# Reshaping an Antibody Against a Hemerythrin-like Protein

Today's target was the hemerythrin-like domain-containing protein from the Parcubacteria group, and the binder was an antibody Fv. Residues are numbered sequentially along each chain.

Target sequence: MSKAVAILMEEHQKILKVIQALLKQCDMVEKKGLVNLDFFAKAIDFIKNYADKFHHAKEEDILFVELNKDSAAMHCNPIQQMLYEHDLGRNCVKELEIGVKKNDPAKVLNGGRGYVNLLQQHIYKEDNILYPMADEALNNKAKNEILAKFEEVAKKYSETNKKYELFLNDL

Starting antibody, heavy and light chains: VH: EVQLLESGGGLVQPGGSLRLSCAASGFTLSKNNMAWVRQAPGKGLEWVSLLSDRGGAAYYADSVKGRFTISRDNSKNTLFLQMNRLRVEDTAVYFCVRNLMPVEDDEQLWGRGTLVTVSS VL: DIQMTQSPSTLSASVGDRVTMTCRASQTVNSWLAWYQQKPGKAPKLLIYQASSLESGIPSRFSGSGSGTEFTLTISSLQPDDVATYYCQQQYSLPTFGLGTKVEIK

A model of the two together, with the target as the first chain:
Amino acid sequence: MSKAVAILMEEHQKILKVIQALLKQCDMVEKKGLVNLDFFAKAIDFIKNYADKFHHAKEEDILFVELNKDSAAMHCNPIQQMLYEHDLGRNCVKELEIGVKKNDPAKVLNGGRGYVNLLQQHIYKEDNILYPMADEALNNKAKNEILAKFEEVAKKYSETNKKYELFLNDL
Amino acid sequence: EVQLLESGGGLVQPGGSLRLSCAASGFTLSKNNMAWVRQAPGKGLEWVSLLSDRGGAAYYADSVKGRFTISRDNSKNTLFLQMNRLRVEDTAVYFCVRNLMPVEDDEQLWGRGTLVTVSS
Amino acid sequence: DIQMTQSPSTLSASVGDRVTMTCRASQTVNSWLAWYQQKPGKAPKLLIYQASSLESGIPSRFSGSGSGTEFTLTISSLQPDDVATYYCQQQYSLPTFGLGTKVEIK
């Protein structure tokens, strides 16, 4: 397992922790009609910035770019499907955000549970299928270039990500 | 006033090219996912292409990948489908669709369609 | 590519009948399934999204159910205006449609 893939898989564990908390809060909305506005605002912020602008952007702009090169020995190309699932997730977050802003439990449930169900399966497919395929398809030069670019992104987001470590600790 | 209007369909020979346009009015096209869906005469619906509202990621059905290109011009609020190396089986009514991918409260919207006939 | 199989291909019923049609996916689509109505010469109209959510403006006699690979569209009391072809579409992966169920009145 390359160091670059290991970094992405560690980030997945943080995302999974947040979406588990999101699912529990969706259950509370359904059972009691209570929308915990503070939690949902923080969860949406995490999803939009950590899961999307930090994590998925590294996949879309760095990893998937390298995997689409002819030098990568990929039998099937799952990347179009993974990109589509990222966009579907973004749409779930938009509905969730609107539901929170309008205090609309139905939109909170539809967006929140939609996101949880999508991302759990998405992460499973990446961790167990795509990332192992990527490690086999990429040569060491490509892996080193990816890692260097991930480290540049990590530096860019270092202060922002401290906020999310605090959020994760409070879950 | 919210509508989609397709144009650019017509008769073309196999191997030819055609560019479809879809003019959006009453909403901002770039804030919505946009798609092309086609229907051959007497046949069912087939998704062709999707352009996401984020960064302009483009998706294609296997039957058209490498031949068709979806794009938009935000200054004209217009979606395009460039169709190259056309085949007889591309003959269909082509619909422009707002929000084929599930979204929040913005309603799904379909144009009236434009007919493309690929025949020698 | 997720294949969508609709049955029956054609359905004949009387006004007032309860009408049920099915859609089967070749692999799980969770609840990311839509139902469309299309009348001849018209664009399709979205009826149901996310398996069971009724689109705004659609009559309550339409309902959807199911998850995973098996889905059902039900018209509780068939009306003359419901004569159309009905398509399911999965939205979990790159979109695919079923071949349609044509509903006719006897």

Everything I say about structure or binding here was computed; none of it was measured.

## Round 1: heavy-chain A57P

The first substitution was A57P, in CDR-H2 of the heavy chain. For this variant, binding to the target was predicted to persist about unchanged, so the template stayed as it was. A57 had only grazed the target's D87. P57 instead rested against the target's L83, while light-chain Y92 lost its contact with L118. A small nonpolar contact gained and another lost may simply have evened out.

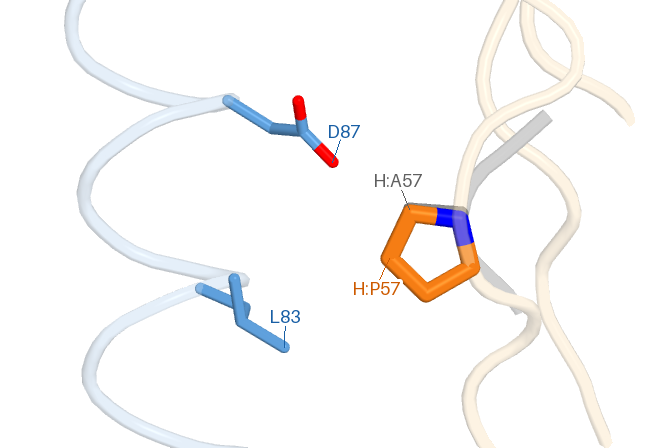
Close-up of heavy-chain A57P with target residues L83 and D87; the old side chain is gray, the new one orange and the target blue. The close-ups each come from a single predicted structure, whose polar contacts are dashed; only those that persist from model to model count as bonds in the text.

## Round 2: heavy-chain Y59F

Next came Y59F, also in CDR-H2. What this variant did to binding, relative to the template, was predicted to be a reduction, and the template was kept. The Y59 side chain had touched the target's Q80, L83 and Y84, and hydrogen-bonded to D87 and to the backbone of L83 and Y84. F59 kept the touching contacts but none of those hydrogen bonds. Phenylalanine is tyrosine without the hydroxyl, so the missing polar group probably accounts for at least part of the drop. Light-chain Y92 also lost its contacts with L118 and Q121.

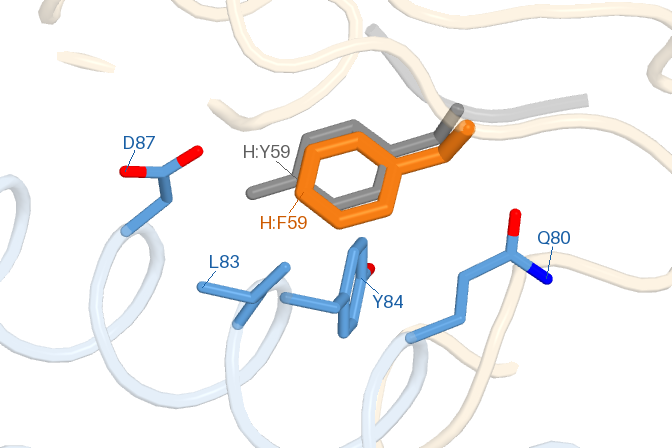
Close-up of heavy-chain Y59F with target residues Q80, L83, Y84 and D87.

## Round 3: heavy-chain M101A

This round moved to CDR-H3, with M101A. With this substitution, binding was predicted to come out far weaker than for the template, which therefore stood. M101 had lain against the target's Y84, D87 and L88. The variant's placement on the target was not modelled reliably, so its new contacts can't be read. Alanine is much smaller than methionine, and the likeliest reading is that too little side chain was left to fill that space.

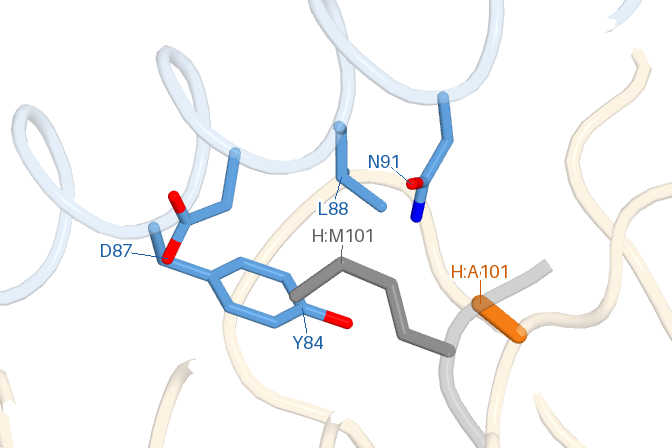
Close-up of heavy-chain M101A with target residues Y84, D87, L88 and N91.

## Round 4: light-chain Y92R

Over to the light chain, and Y92R in CDR-L3. For this variant, binding was predicted to improve, and it became the new template. Y92 had touched the target's L118 and hydrogen-bonded to Q121. R92 did both and added a salt bridge with E85, although it also sat near the like-charged K125. The new charge pairing plausibly outweighed that repulsion. It also had to outweigh losses elsewhere: heavy-chain D53 gave up its salt bridge with K94, and light-chain L94 and P95 each lost a contact.

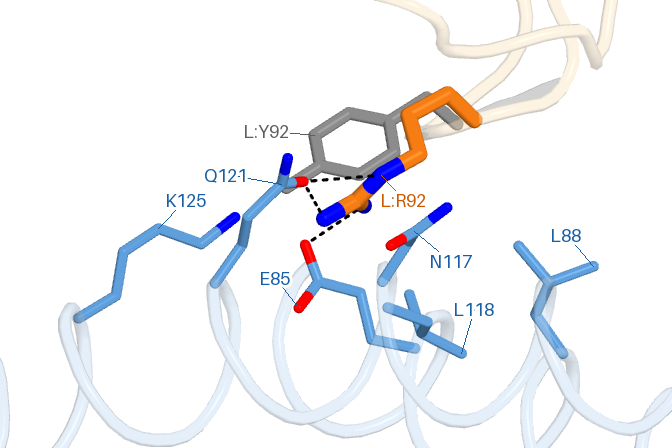
Close-up of light-chain Y92R with target residues E85, L88, N117, L118, Q121 and K125.

## Round 5: light-chain L94P

On that template, the next substitution was L94P, two positions along in CDR-L3. Its effect on binding, relative to the template, was predicted to be a reduction, so R92 was carried forward without it. L94 had reached the target's Q80 and Y84; P94, a smaller side chain, kept only Y84. Across the interface, heavy-chain M101 lost D87, and P102 lost both L88 and its backbone hydrogen bond to N91. The contacts don't tell us which of these losses mattered.

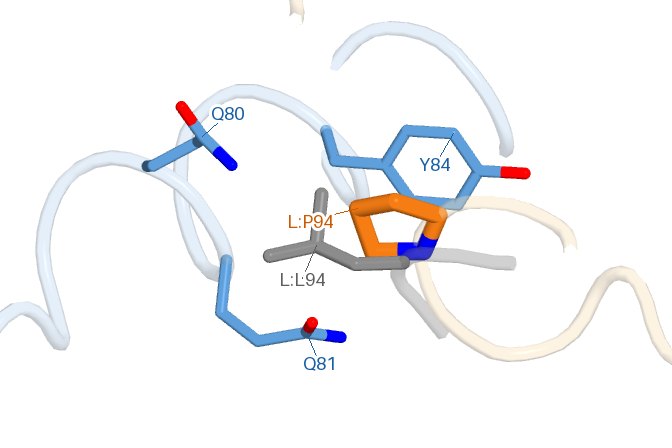
Close-up of light-chain L94P with target residues Q80, Q81 and Y84.

## Round 6: light-chain L94K

The same position then received lysine: L94K. With it, binding was predicted to come out far weaker than for the template, which was kept. The starting point was again L94 against the target's Q80 and Y84. No trustworthy placement came out for K94, so we can't say what it touched. Still, a positive charge had replaced a nonpolar side chain beside an aromatic residue, and that change in polarity is a reasonable suspect.

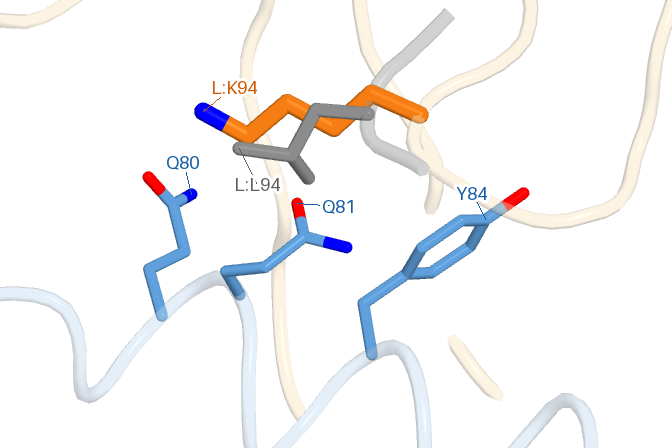
Close-up of light-chain L94K with target residues Q80, Q81 and Y84.

## Round 7: heavy-chain M101F

Back in CDR-H3, M101 was replaced by a larger residue: M101F. For this variant, binding to the target was predicted to deteriorate, and the template held. F101 still touched the target's Y84 and L88 but no longer D87. Its neighbour P102 lost L88 and the backbone hydrogen bond to N91, while heavy-chain L50 and light-chain P95 picked up Y84. The bulkier aromatic ring may have fitted this spot less well than the flexible methionine.

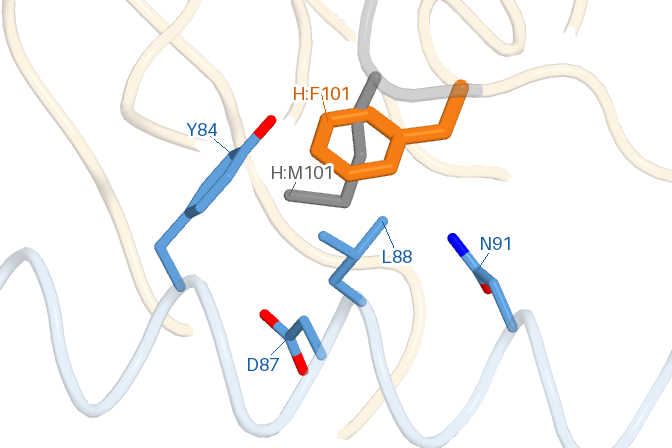
Close-up of heavy-chain M101F with target residues Y84, D87, L88 and N91.

## Round 8: heavy-chain S52Y

Here the substitution was S52Y, in CDR-H2. Relative to the template, it was predicted to reduce binding by a large margin, so S52 remained. In the template, S52 made only slight contact with the target's D87. The variant could not be placed with any confidence, which leaves its contacts unknown. Tyrosine is far larger than serine, and a shortage of room is the simplest explanation.

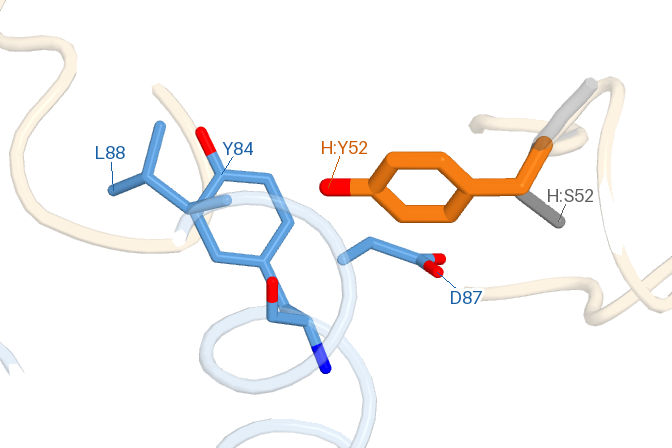
Close-up of heavy-chain S52Y, laid onto the earlier design's pose, with target residues Y84, D87 and L88.

## Round 9: heavy-chain S52I and A57R, light-chain Q91H and L94P

This round combined four substitutions: S52I and A57R in CDR-H2 of the heavy chain, and Q91H and L94P in CDR-L3 of the light chain. With all four, binding was predicted to come out stronger than for the template, and the set was carried forward whole. S52 and A57 had each only grazed the target's D87. I52 now lay against D87, and R57 formed salt bridges with E60 and D87 and touched L83, despite R90 nearby. H91 kept the backbone hydrogen bond to Y84 that Q91 had made; P94 kept Y84 but lost Q80. Opposite charges meeting at R57 offer a plausible reason, but the set was never split. L94P alone had been predicted to weaken the previous template.

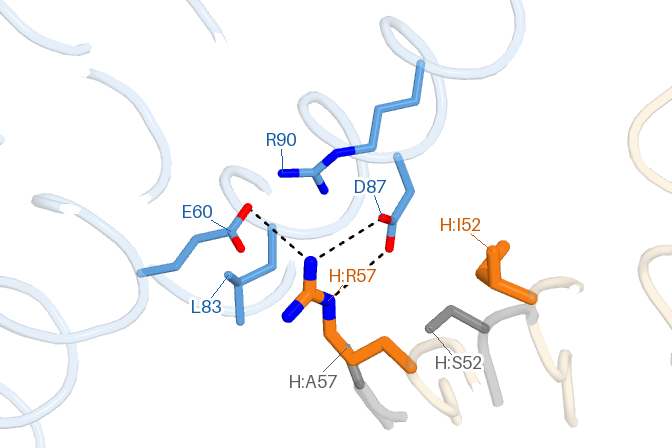
Close-up of heavy-chain A57R and S52I with target residues E60, L83, D87 and R90.

## Round 10: heavy-chain R57S, light-chain W32I, Q50N and P94Y

Four more substitutions arrived together: heavy-chain R57S, with light-chain W32I in CDR-L1, Q50N in CDR-L2 and P94Y in CDR-L3. For this variant, binding was predicted to deteriorate severely, and the template was retained. There, R57 had its salt bridges with the target's E60 and D87, W32 touched L88, C92, G114 and L118, Q50 hydrogen-bonded to N110, and P94 met Y84. None of the replacements could be placed reliably. Serine cannot form a salt bridge, which may have hurt, but the blame can't be divided among the four.

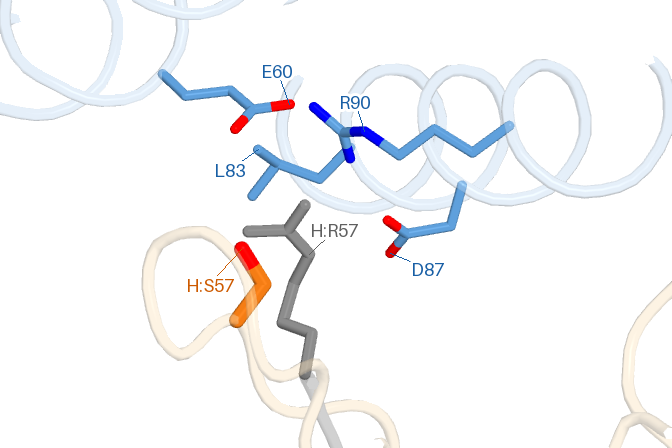
Close-up of heavy-chain R57S with target residues E60, L83, D87 and R90.

## Round 11: light-chain P94M

The next substitution was P94M alone, in CDR-L3. What it did to binding, relative to the template, was predicted to be essentially nothing, so P94 stayed. P94 had touched only the target's Y84; the longer M94 reached Q80 as well. Meanwhile heavy-chain M101 lost N91 and E104 lost K107. Local gain and distant losses may have cancelled.

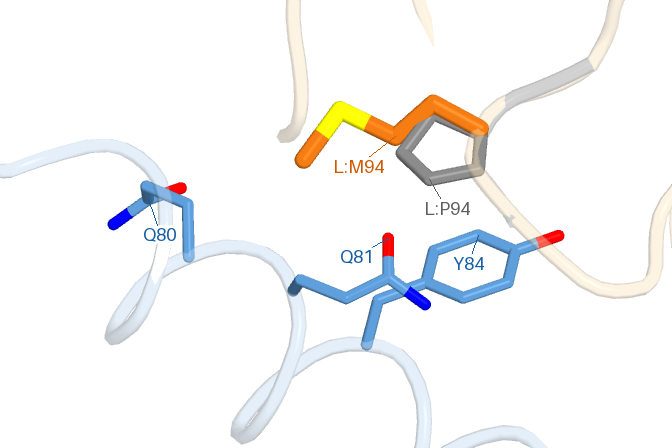
Close-up of light-chain P94M with target residues Q80, Q81 and Y84.

## Round 12: heavy-chain R57W

In CDR-H2, R57 was now exchanged for tryptophan: R57W. With this variant, binding was predicted to come out far weaker than for the template, and R57 was kept. R57 had bridged to the target's E60 and D87 and touched L83. W57 had no dependable placement. Tryptophan is bulky and uncharged, so it could not replace those salt bridges, and its size may have added to the trouble.

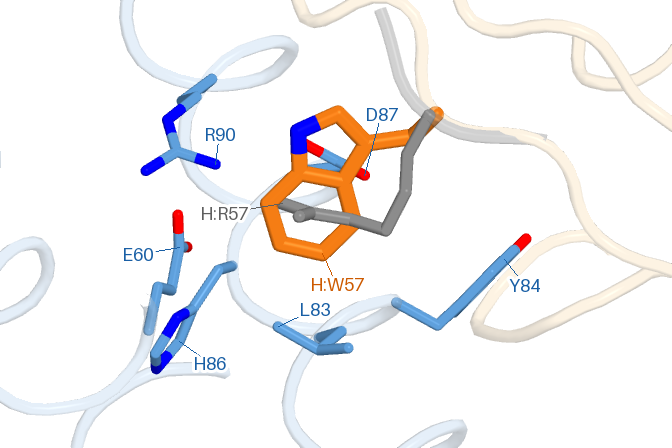
Close-up of heavy-chain R57W, laid onto the earlier design's pose, with target residues E60, L83, Y84, H86, D87 and R90.

## Round 13: light-chain Q50M

Then came Q50M, in CDR-L2. For this variant, binding was predicted to persist about unchanged, and the template was left alone. Q50 had hydrogen-bonded to the target's N110; M50 touched the same residue without that bond. One modest contact had apparently been traded for another of similar worth.

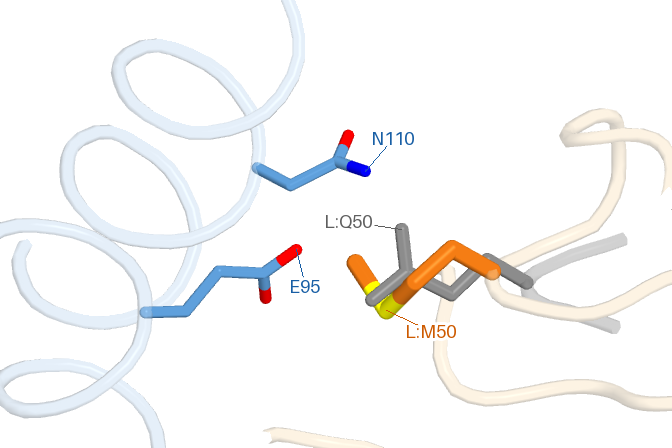
Close-up of light-chain Q50M with target residues E95 and N110.

## Round 14: heavy-chain P102Q

In CDR-H3, the substitution was P102Q. Its effect on binding, relative to the template, was predicted to be next to nothing, so P102 remained. P102 had offered the target only a backbone hydrogen bond to N91, and Q102 held no steady contact at all. The neighbours shifted: M101 took over the backbone bond to N91 but left Y84, while V103 gained E95 and a backbone bond to K107. That reshuffling may have covered the loss.

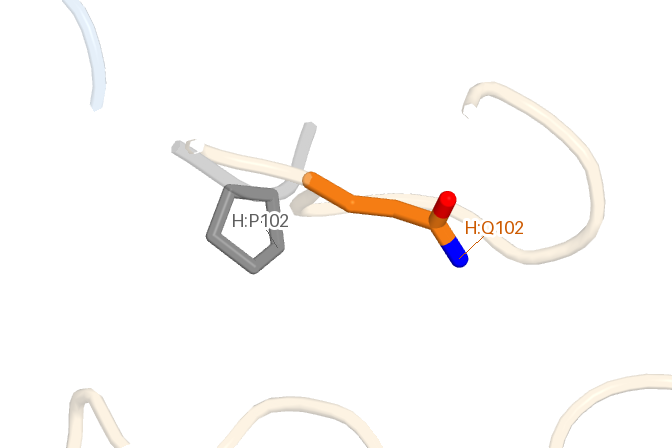
Close-up of heavy-chain P102Q, with no target residue close enough to be drawn.

## Round 15: light-chain W32F

This round's substitution was W32F, in CDR-L1. With it, binding was predicted to come out stronger than for the template, and F32 was carried forward. W32 had touched the target's L88, C92, G114 and L118, and F32 touched the same four. Light-chain S53 also gained a hydrogen bond to N110. A smaller aromatic ring may simply have fitted better, though the contacts alone hardly explain the gain.

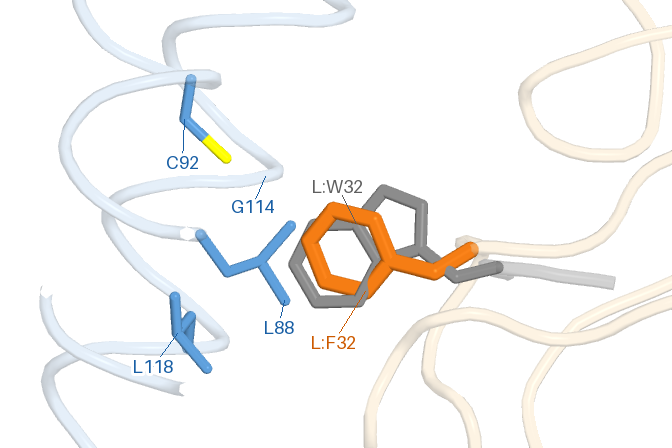
Close-up of light-chain W32F with target residues L88, C92, G114 and L118.

## Round 16: heavy-chain P102T

Position 102 came up again, this time as P102T. For this variant, binding was predicted to stay about the same, and P102 was kept. The backbone hydrogen bond to the target's N91 disappeared, and T102 made no steady contact. V103 gained E95 and N110, and E104 gained E95, while D105 lost I98 and its salt bridge with K102. As with glutamine, changes in neighbouring contacts may have balanced out.

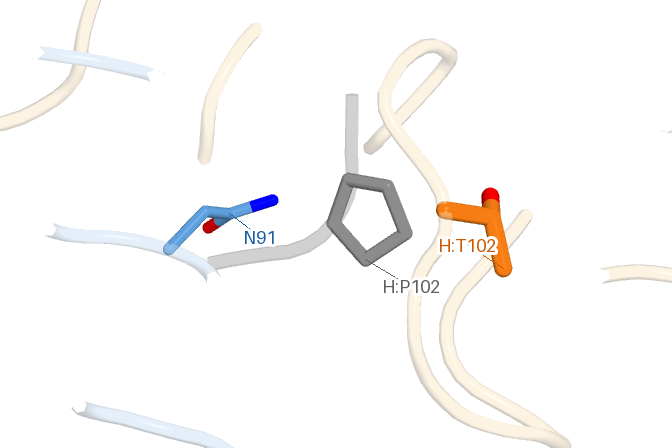
Close-up of heavy-chain P102T with target residue N91.

## The design that came through

The best design overall was the one from round 15. It carried heavy-chain S52I and A57R, and light-chain W32F, Q91H, Y92R and L94P. Its binding was predicted to be far stronger than the starting antibody's.

Final antibody, heavy and light chains: VH: EVQLLESGGGLVQPGGSLRLSCAASGFTLSKNNMAWVRQAPGKGLEWVSLLIDRGGRAYYADSVKGRFTISRDNSKNTLFLQMNRLRVEDTAVYFCVRNLMPVEDDEQLWGRGTLVTVSS VL: DIQMTQSPSTLSASVGDRVTMTCRASQTVNSFLAWYQQKPGKAPKLLIYQASSLESGIPSRFSGSGSGTEFTLTISSLQPDDVATYYCQQHRSPPTFGLGTKVEIK

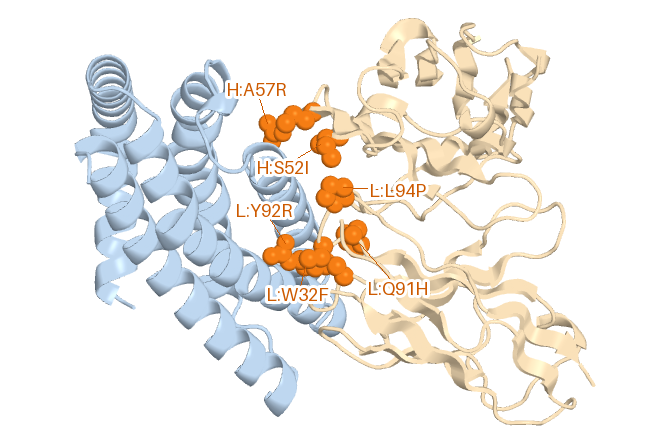
The whole final complex, with the target pale blue, the binder pale orange and the side chains that differ from the start shown as orange spheres.

## What this target wants from a binder

The predictions favor a binder that meets the target's Y84 and L88 with well-sized nonpolar side chains and answers its acidic residues with positive charge.

At heavy-chain 101, they favor methionine: alanine was far worse, and phenylalanine was worse too. At heavy-chain 59, they favor tyrosine, whose hydroxyl allows hydrogen bonds as well as ring contacts. At light-chain 32, facing L88, C92, G114 and L118, an aromatic side chain served well, with phenylalanine ahead of tryptophan.

For charge, arginine at light-chain 92 suits E85, and arginine at heavy-chain 57 suits E60 and D87. The second case is less certain, since that arginine arrived with three other substitutions, but replacing it with tryptophan was predicted to be very costly.

Some positions are more forgiving. Heavy-chain 102 accepted glutamine or threonine, and light-chain 50 accepted methionine. Light-chain 94 depends on its surroundings: proline hurt one template, yet belonged to a better combination, where methionine did equally well. Histidine at light-chain 91 was never tested alone.

What to avoid, on these predictions, is lysine at light-chain 94 and tyrosine at heavy-chain 52, where isoleucine was acceptable within the combination.